A phenylalanine near the end of a helix stands out at this site on the target, the phosphate ABC transporter substrate-binding protein of Robbsia andropogonis. A 63-residue minibinder meets the site with two helices. All structures and binding effects described here come from computation, and none has been measured.

Target sequence: MAMQAGHADTDLVVVVAANSTVTQLDQDQVANIFLDRSASLPNGTTALPTDAPERSEVRDRFYIVLCGRSPAQMKAYWSRLIFTGRGKPPREAGSTDAVKNFVRTTPGGIGYLEASNVDSTVKVVLHLR

Starting binder: NNEGMTEEEKEIKDEIFRIMLEIFYEMRQVYERLRREGRIEDARLIFRLMRIFHEFIQEFLAQ

Backbone model:
Amino acid sequence: MAMQAGHADTDLVVVVAANSTVTQLDQDQVANIFLDRSASLPNGTTALPTDAPERSEVRDRFYIVLCGRSPAQMKAYWSRLIFTGRGKPPREAGSTDAVKNFVRTTPGGIGYLEASNVDSTVKVVLHLR
Amino acid sequence: NNEGMTEEEKEIKDEIFRIMLEIFYEMRQVYERLRREGRIEDARLIFRLMRIFHEFIQEFLAQ
Repeated sequence: MAMQAGHADTDLVVVVAANSTVTQLDQDQVANIFLDRSASLPNGTTALPTDAPERSEVRDRFYIVLCGRSPAQMKAYWSRLIFTGRGKPPREAGSTDAVKNFVRTTPGGIGYLEASNVDSTVKVVLHLR
Repeated sequence: NNEGMTEEEKEIKDEIFRIMLEIFYEMRQVYERLRREGRIEDARLIFRLMRIFHEFIQEFLAQ
């Protein structure tokens, strides 16, 4: 059997602050956080998700991989959720550096980025593709 | 529809949607506050506006 090439530098990872006590999340836990179905990380801290810029390839791919939703489906999801009174979309960061800065400085901060952008200020808690 | 739209036109459409969603969220917060305060008639007015606005958002997304 041919071995699949290893993880690409463009694979998506979900990150928290390097000093967070959260070490691992599964895909359902991450989906619940980013879709505003869960208010907390496993360590009890309030989860504060951040999104990559709208129309970025990273953001579009994240939601397809995470929950099978296109950008249009995500827009419809949020309009419906607001109508029912159940919360709001994640705040949007303006860049990969802004995602890392938010995650590093905000208790409960959680974000996503390409694996090649990981540095020592953040910790990977889930690897997506 | 998006046929023939430039990248700048797509960005503007996305910005308009973002603004509409922010307004919608604030309408919801006003509705919830009026409900908590027992101002039911005022809450009904806002809810009617929210239903119309939600339909507008859905039409906007369908373009």

At the outset, binder residues Phe24, Phe47, Met50, Arg51 and His54 surround that phenylalanine, Phe83, while the early turns of helix 1 face the target's Glu54, Arg55 and Lys75. Each mutant is made from, and compared with, the best binder so far, called the template.

## Mutant 1

What does D14E+R51E do to the starting binder?

Result: It is expected to enhance affinity and becomes the template. On helix 1, the longer Glu14 keeps the salt bridge to target Lys75, loses the one to Arg55 and stays near the like-charged Glu54. On helix 2, residue 51 reverses its charge but still lies against target Phe83. These contacts do not explain the gain, and neither substitution can be credited alone.

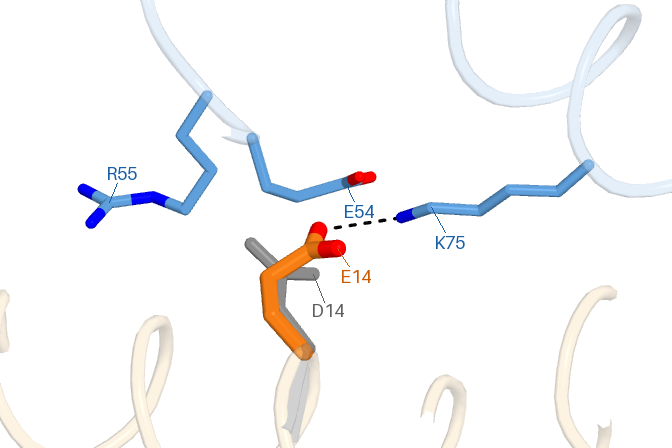
D14E with target Glu54, Arg55 and Lys75, showing the old side chain in gray, the new in orange and target residues in blue. These views use one predicted model apiece and draw its polar contacts as dashes; a bond that most other predictions lack is treated as absent in the text.

## Mutant 2

How does E11Y+Q58E fare?

Result: Affinity is expected to fall. In the template, Glu11 pairs with target Arg55, and Gln58 hydrogen-bonds to target Ser79. Tyrosine removes the charge from the first contact and glutamate adds one at the second. Either could hurt, but the mutant cannot be placed reliably on the target.

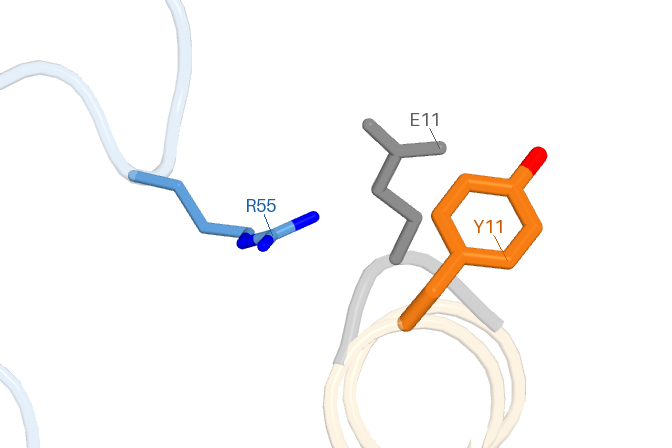
E11Y beside target Arg55.

## Mutant 3

What follows from L21I+H54Y?

Result: A large reduction in affinity is predicted, and the binding geometry is uncertain. The template's Leu21 touches target Ser79 and Ile82, and its His54 touches Ser79 and Phe83. Branching nearer the backbone at 21, or a larger ring at 54, may spoil the fit against the target helix.

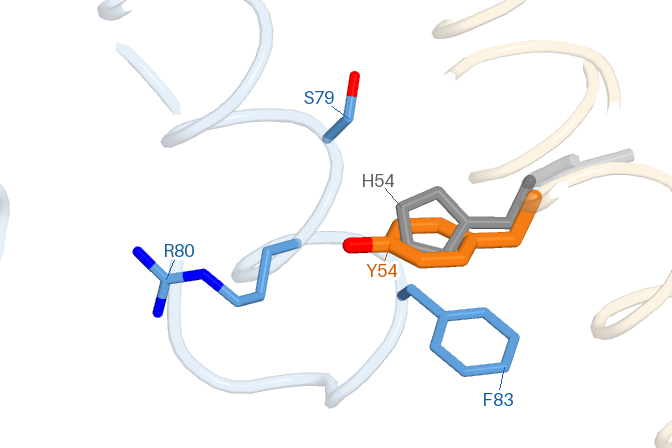
H54Y with target Ser79, Arg80 and Phe83.

## Mutant 4

What is the effect of K10F+F17D?

Result: This pair is expected to reduce affinity sharply. Binder Lys10 and Phe17 originally rest on target Arg55 and Lys75, respectively. Aspartate might seem a natural partner for lysine, but it cannot cover the hydrocarbon stem as a ring can. That explanation is tentative, since two positions change and no dependable complex emerges.

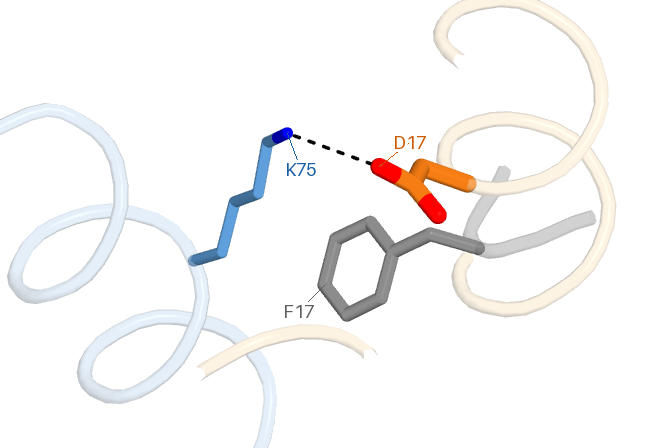
F17D next to target Lys75.

## Mutant 5

How does the template respond to E14Y+E51D?

Result: Predicted affinity drops steeply. Tyr14 cannot replace glutamate's salt bridge to target Lys75, and Asp51 has less reach than the glutamate that meets target Phe83. Both are plausible costs, though the new contacts remain unresolved.

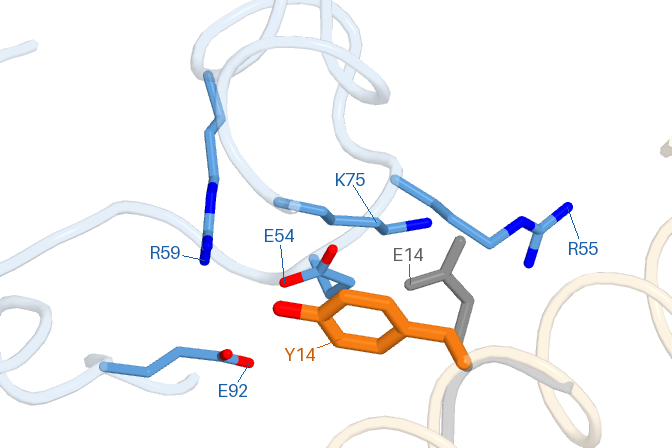
E14Y, overlaid on the template's pose, with target Glu54, Arg55, Arg59, Lys75 and Glu92.

## Mutant 6

What does F24I do on its own?

Result: It is expected to enhance affinity greatly and is carried forward. Ile24, on helix 1, touches target Ile82 and Phe83 just as the ring does. Binder Arg28 gains a hydrogen bond to the backbone of target Thr84, and binder His54 reaches target Arg80, while binder Tyr25 leaves target Lys88. A smaller hydrophobic side chain probably lets its neighbors settle more comfortably against the target.

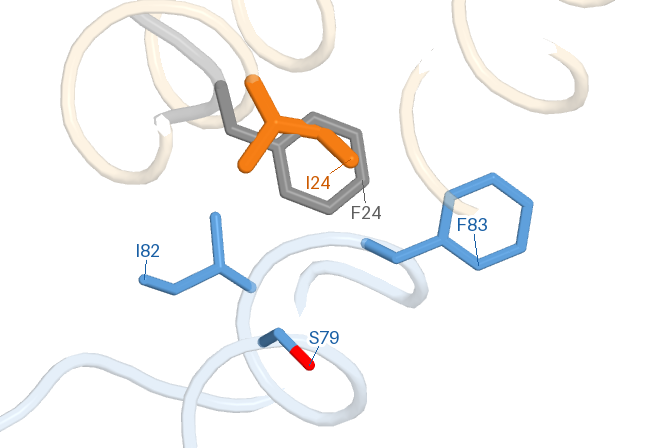
F24I among target Ser79, Ile82 and Phe83.

## Mutant 7

What happens with E51F?

Result: The substitution is expected to reduce affinity. Phe51 touches target Phe83, as Glu51 does, and adds no new partner. Putting a ring beside a ring evidently brings no net benefit here, although the contacts do not reveal why it costs.

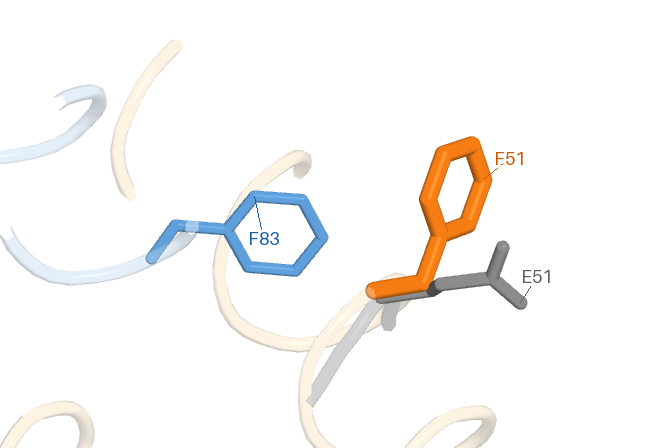
E51F beside target Phe83.

## Mutant 8

And E51W, at the same position?

Result: A large loss of affinity is expected. Trp51 still meets target Phe83, and binder His54 gains a hydrogen bond to target Ser79, but binder Arg28 loses its bond to the target's Thr84 backbone. With mutant 7, this suggests that aromatic bulk fits poorly at 51.

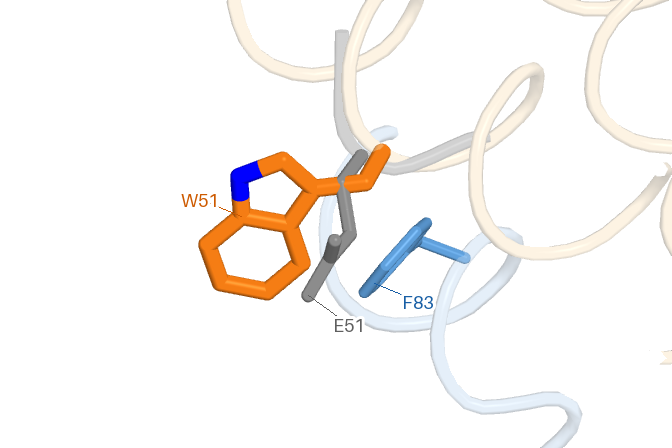
E51W beside target Phe83.

## Mutant 9

How does K10Y+H54S compare with the template?

Result: Its predicted affinity is far lower. Tyr10 preserves the contact with target Arg55. Ser54, however, touches only target Phe83, whereas histidine also spans Ser79 and Arg80. The lost coverage is a likely cause, though the substitution is not tested alone.

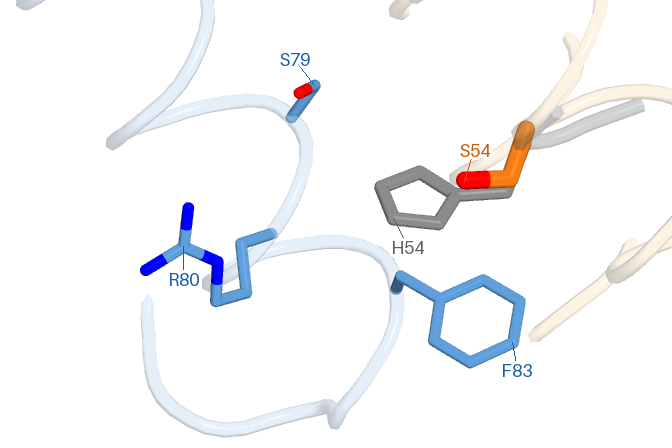
H54S with target Ser79, Arg80 and Phe83.

## Mutant 10

What comes of E11Y+E14N?

Result: Reduced affinity is expected. Tyr11 leans on target Arg55 without a salt bridge, and binder Glu7 loses its own bridge to that arginine. Asn14 gives up contact with target Glu54 and Arg55 and holds Lys75 by a hydrogen bond instead of a charge pair. The lost attraction seems to outweigh any relief from Glu54's repulsion.

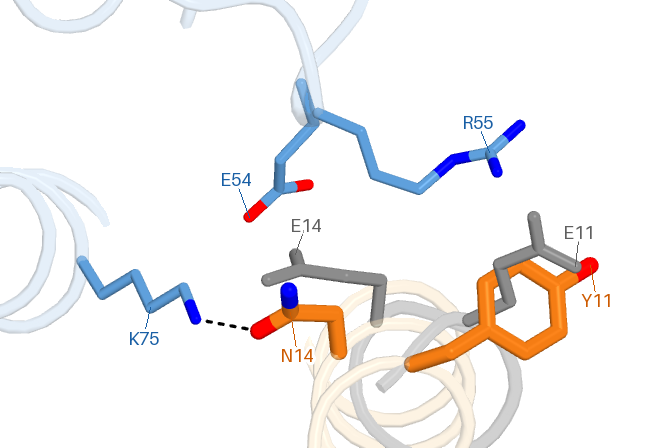
E11Y+E14N with target Glu54, Arg55 and Lys75.

## Mutant 11

Where does E14D+F17W lead?

Result: The pair is expected to reduce affinity. Asp14 regains the bridge to target Arg55, and Trp17 stays on target Lys75 while hydrogen-bonding to Ser79. Binder Arg18 also pairs with target Glu54. However, binder Ile24 parts from target Ile82, and binder Gln58 loses its bond to Ser79. The larger ring may win new contacts at the expense of more useful ones.

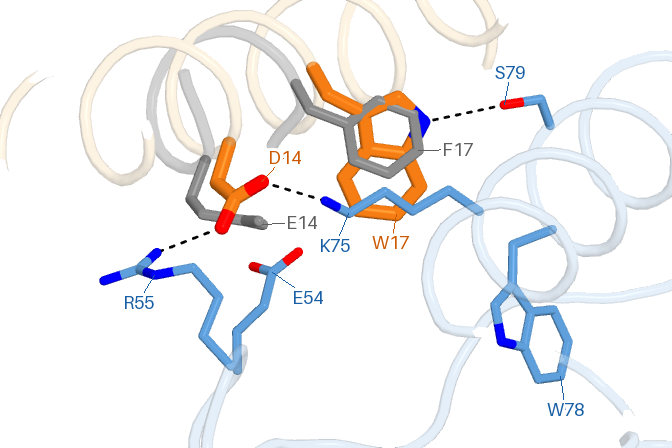
E14D+F17W with target Glu54, Arg55, Lys75, Trp78 and Ser79.

## Mutant 12

What about E14D+I24L?

Result: Enhanced affinity is expected, making this the template. Asp14 bridges to both target Arg55 and Lys75. Leu24 keeps target Ile82 and Phe83 and adds Ser79, although binder Arg28 loses its hydrogen bond to target Thr84. The extra charge pair, leucine's broader contact or both could account for the gain.

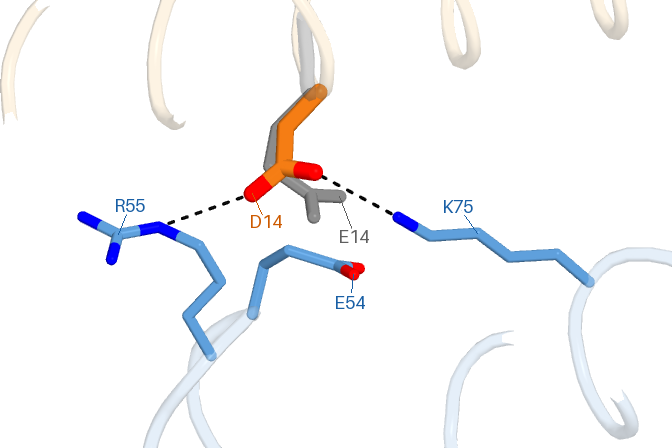
E14D with target Glu54, Arg55 and Lys75.

## Mutant 13

How does L24M+R28L turn out?

Result: It is expected to reduce affinity severely. Met24 loses target Ser79. Leu28 still touches target Gly85 but leaves Thr84, and cannot donate arginine's hydrogen bond to the Phe83 backbone. Binder Tyr25, Phe47 and Leu61 also separate from target Ile82, Phe83 and Ala76, respectively, suggesting that both helices loosen.

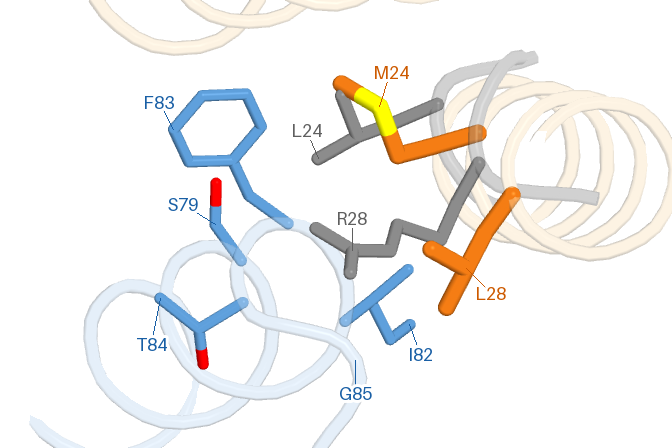
L24M+R28L with target Ser79, Ile82, Phe83, Thr84 and Gly85.

## Mutant 14

What does D14N+Y25D bring?

Result: Computed affinity declines. Asn14 trades two salt bridges for a hydrogen bond to target Lys75, while Asp25 trades tyrosine's contact with target Ile82 for a bridge to Lys88. Binder Arg18 gains a bridge to target Glu54. The new pairs apparently fail to repay the losses.

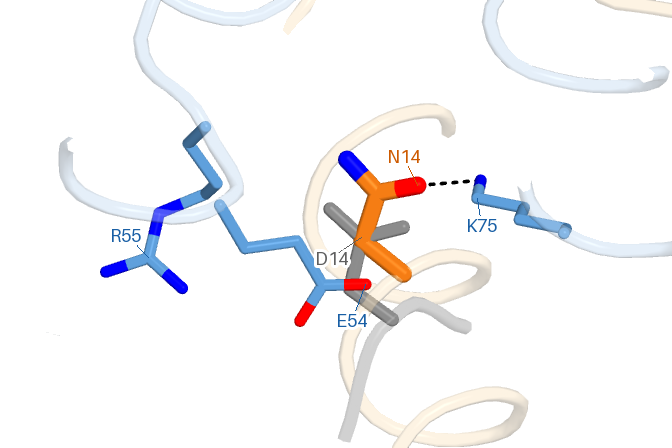
D14N with target Glu54, Arg55 and Lys75.

## Mutant 15

What is the consequence of L24A+F47I?

Result: Much weaker binding is predicted, with no trustworthy placement of the binder. In the template, Leu24 and Phe47 approach target Phe83 from different helices. Shrinking both probably leaves that ring poorly covered.

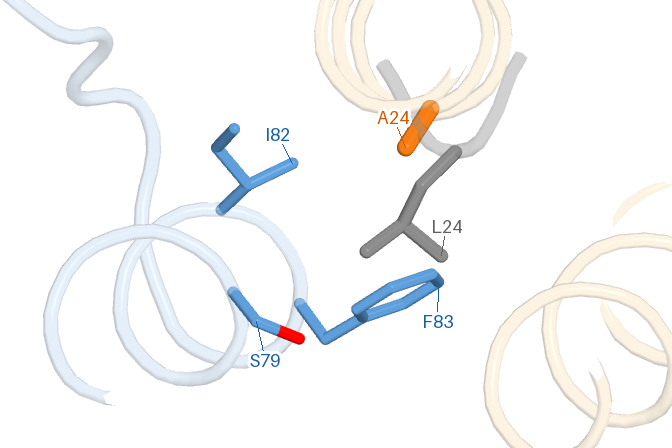
L24A with target Ser79, Ile82 and Phe83.

## Mutant 16

How does the single substitution L21P behave?

Result: It is expected to reduce affinity greatly. Leu21 sits within helix 1, against target Ser79 and Ile82. Proline lacks the backbone hydrogen that a helix needs and offers less hydrophobic surface, so it may damage both fold and contact. The modelled complex is too uncertain to tell.

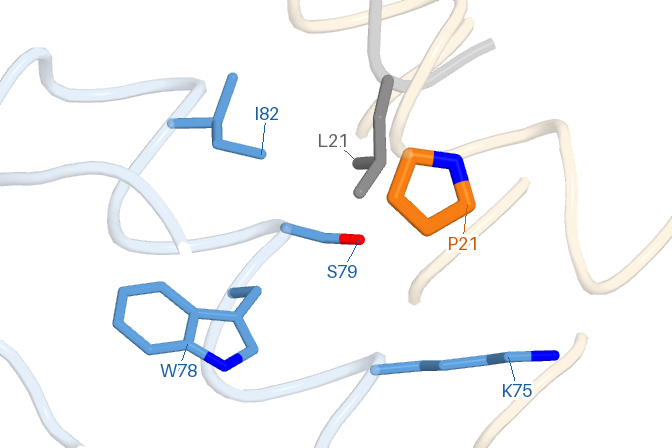
L21P with target Lys75, Trp78, Ser79 and Ile82.

## Mutant 17

What does E11Y+L24W do?

Result: Expected affinity falls a long way, and the bound arrangement is unclear. Tyr11 removes a charged partner of target Arg55, and Trp24 may be too large for leucine's place beside target Ser79, Ile82 and Phe83. Crowding would agree with mutant 6, but the two effects cannot be separated.

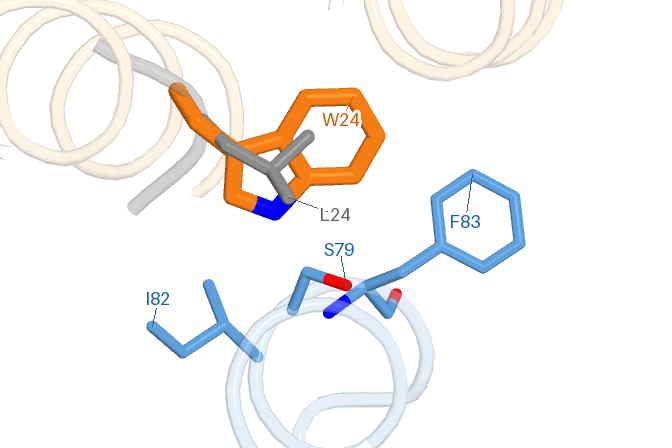
L24W, overlaid on the template's pose, with target Ser79, Ile82 and Phe83.

## What the target wants

Mutant 12 is the best design, with predicted affinity far above the starting binder's. Because position 14 returns to aspartate, its net change is F24L+R51E.

Final binder: NNEGMTEEEKEIKDEIFRIMLEILYEMRQVYERLRREGRIEDARLIFRLMEIFHEFIQEFLAQ

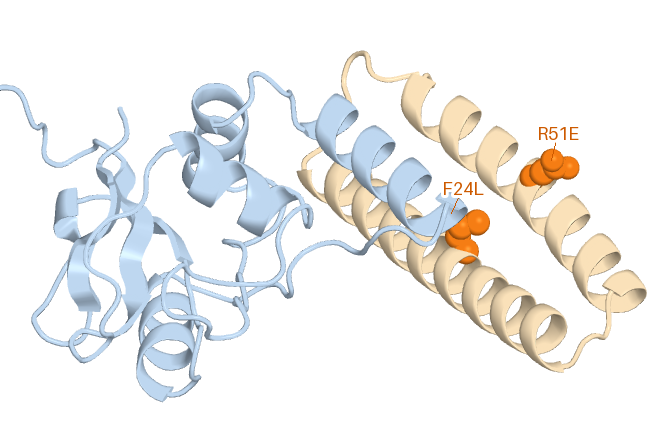
The whole final complex, with the target pale blue, the binder pale orange and side chains that differ from the start as orange spheres.

The predictions favor a binder that fits closely around the target's Ser79, Ile82 and Phe83. The clearest preference is for a medium-sized, branched hydrophobic residue, leucine or isoleucine, at binder position 24. Around it, the best design keeps hydrophobic Leu21, Phe47 and Met50, His54 across the target helix, and Arg28 as a hydrogen-bond donor to the target backbone. At 51, glutamate is favored over phenylalanine or tryptophan.

Opposite target Arg55 and Lys75, the predictions favor acidic binder residues at 11 and 14, with Phe17 lying along the lysine. They argue against proline at 21 and, less certainly because the evidence comes from paired substitutions, against neutralizing those acids, replacing Phe17, Arg28 or His54, or making position 24 very small or very large.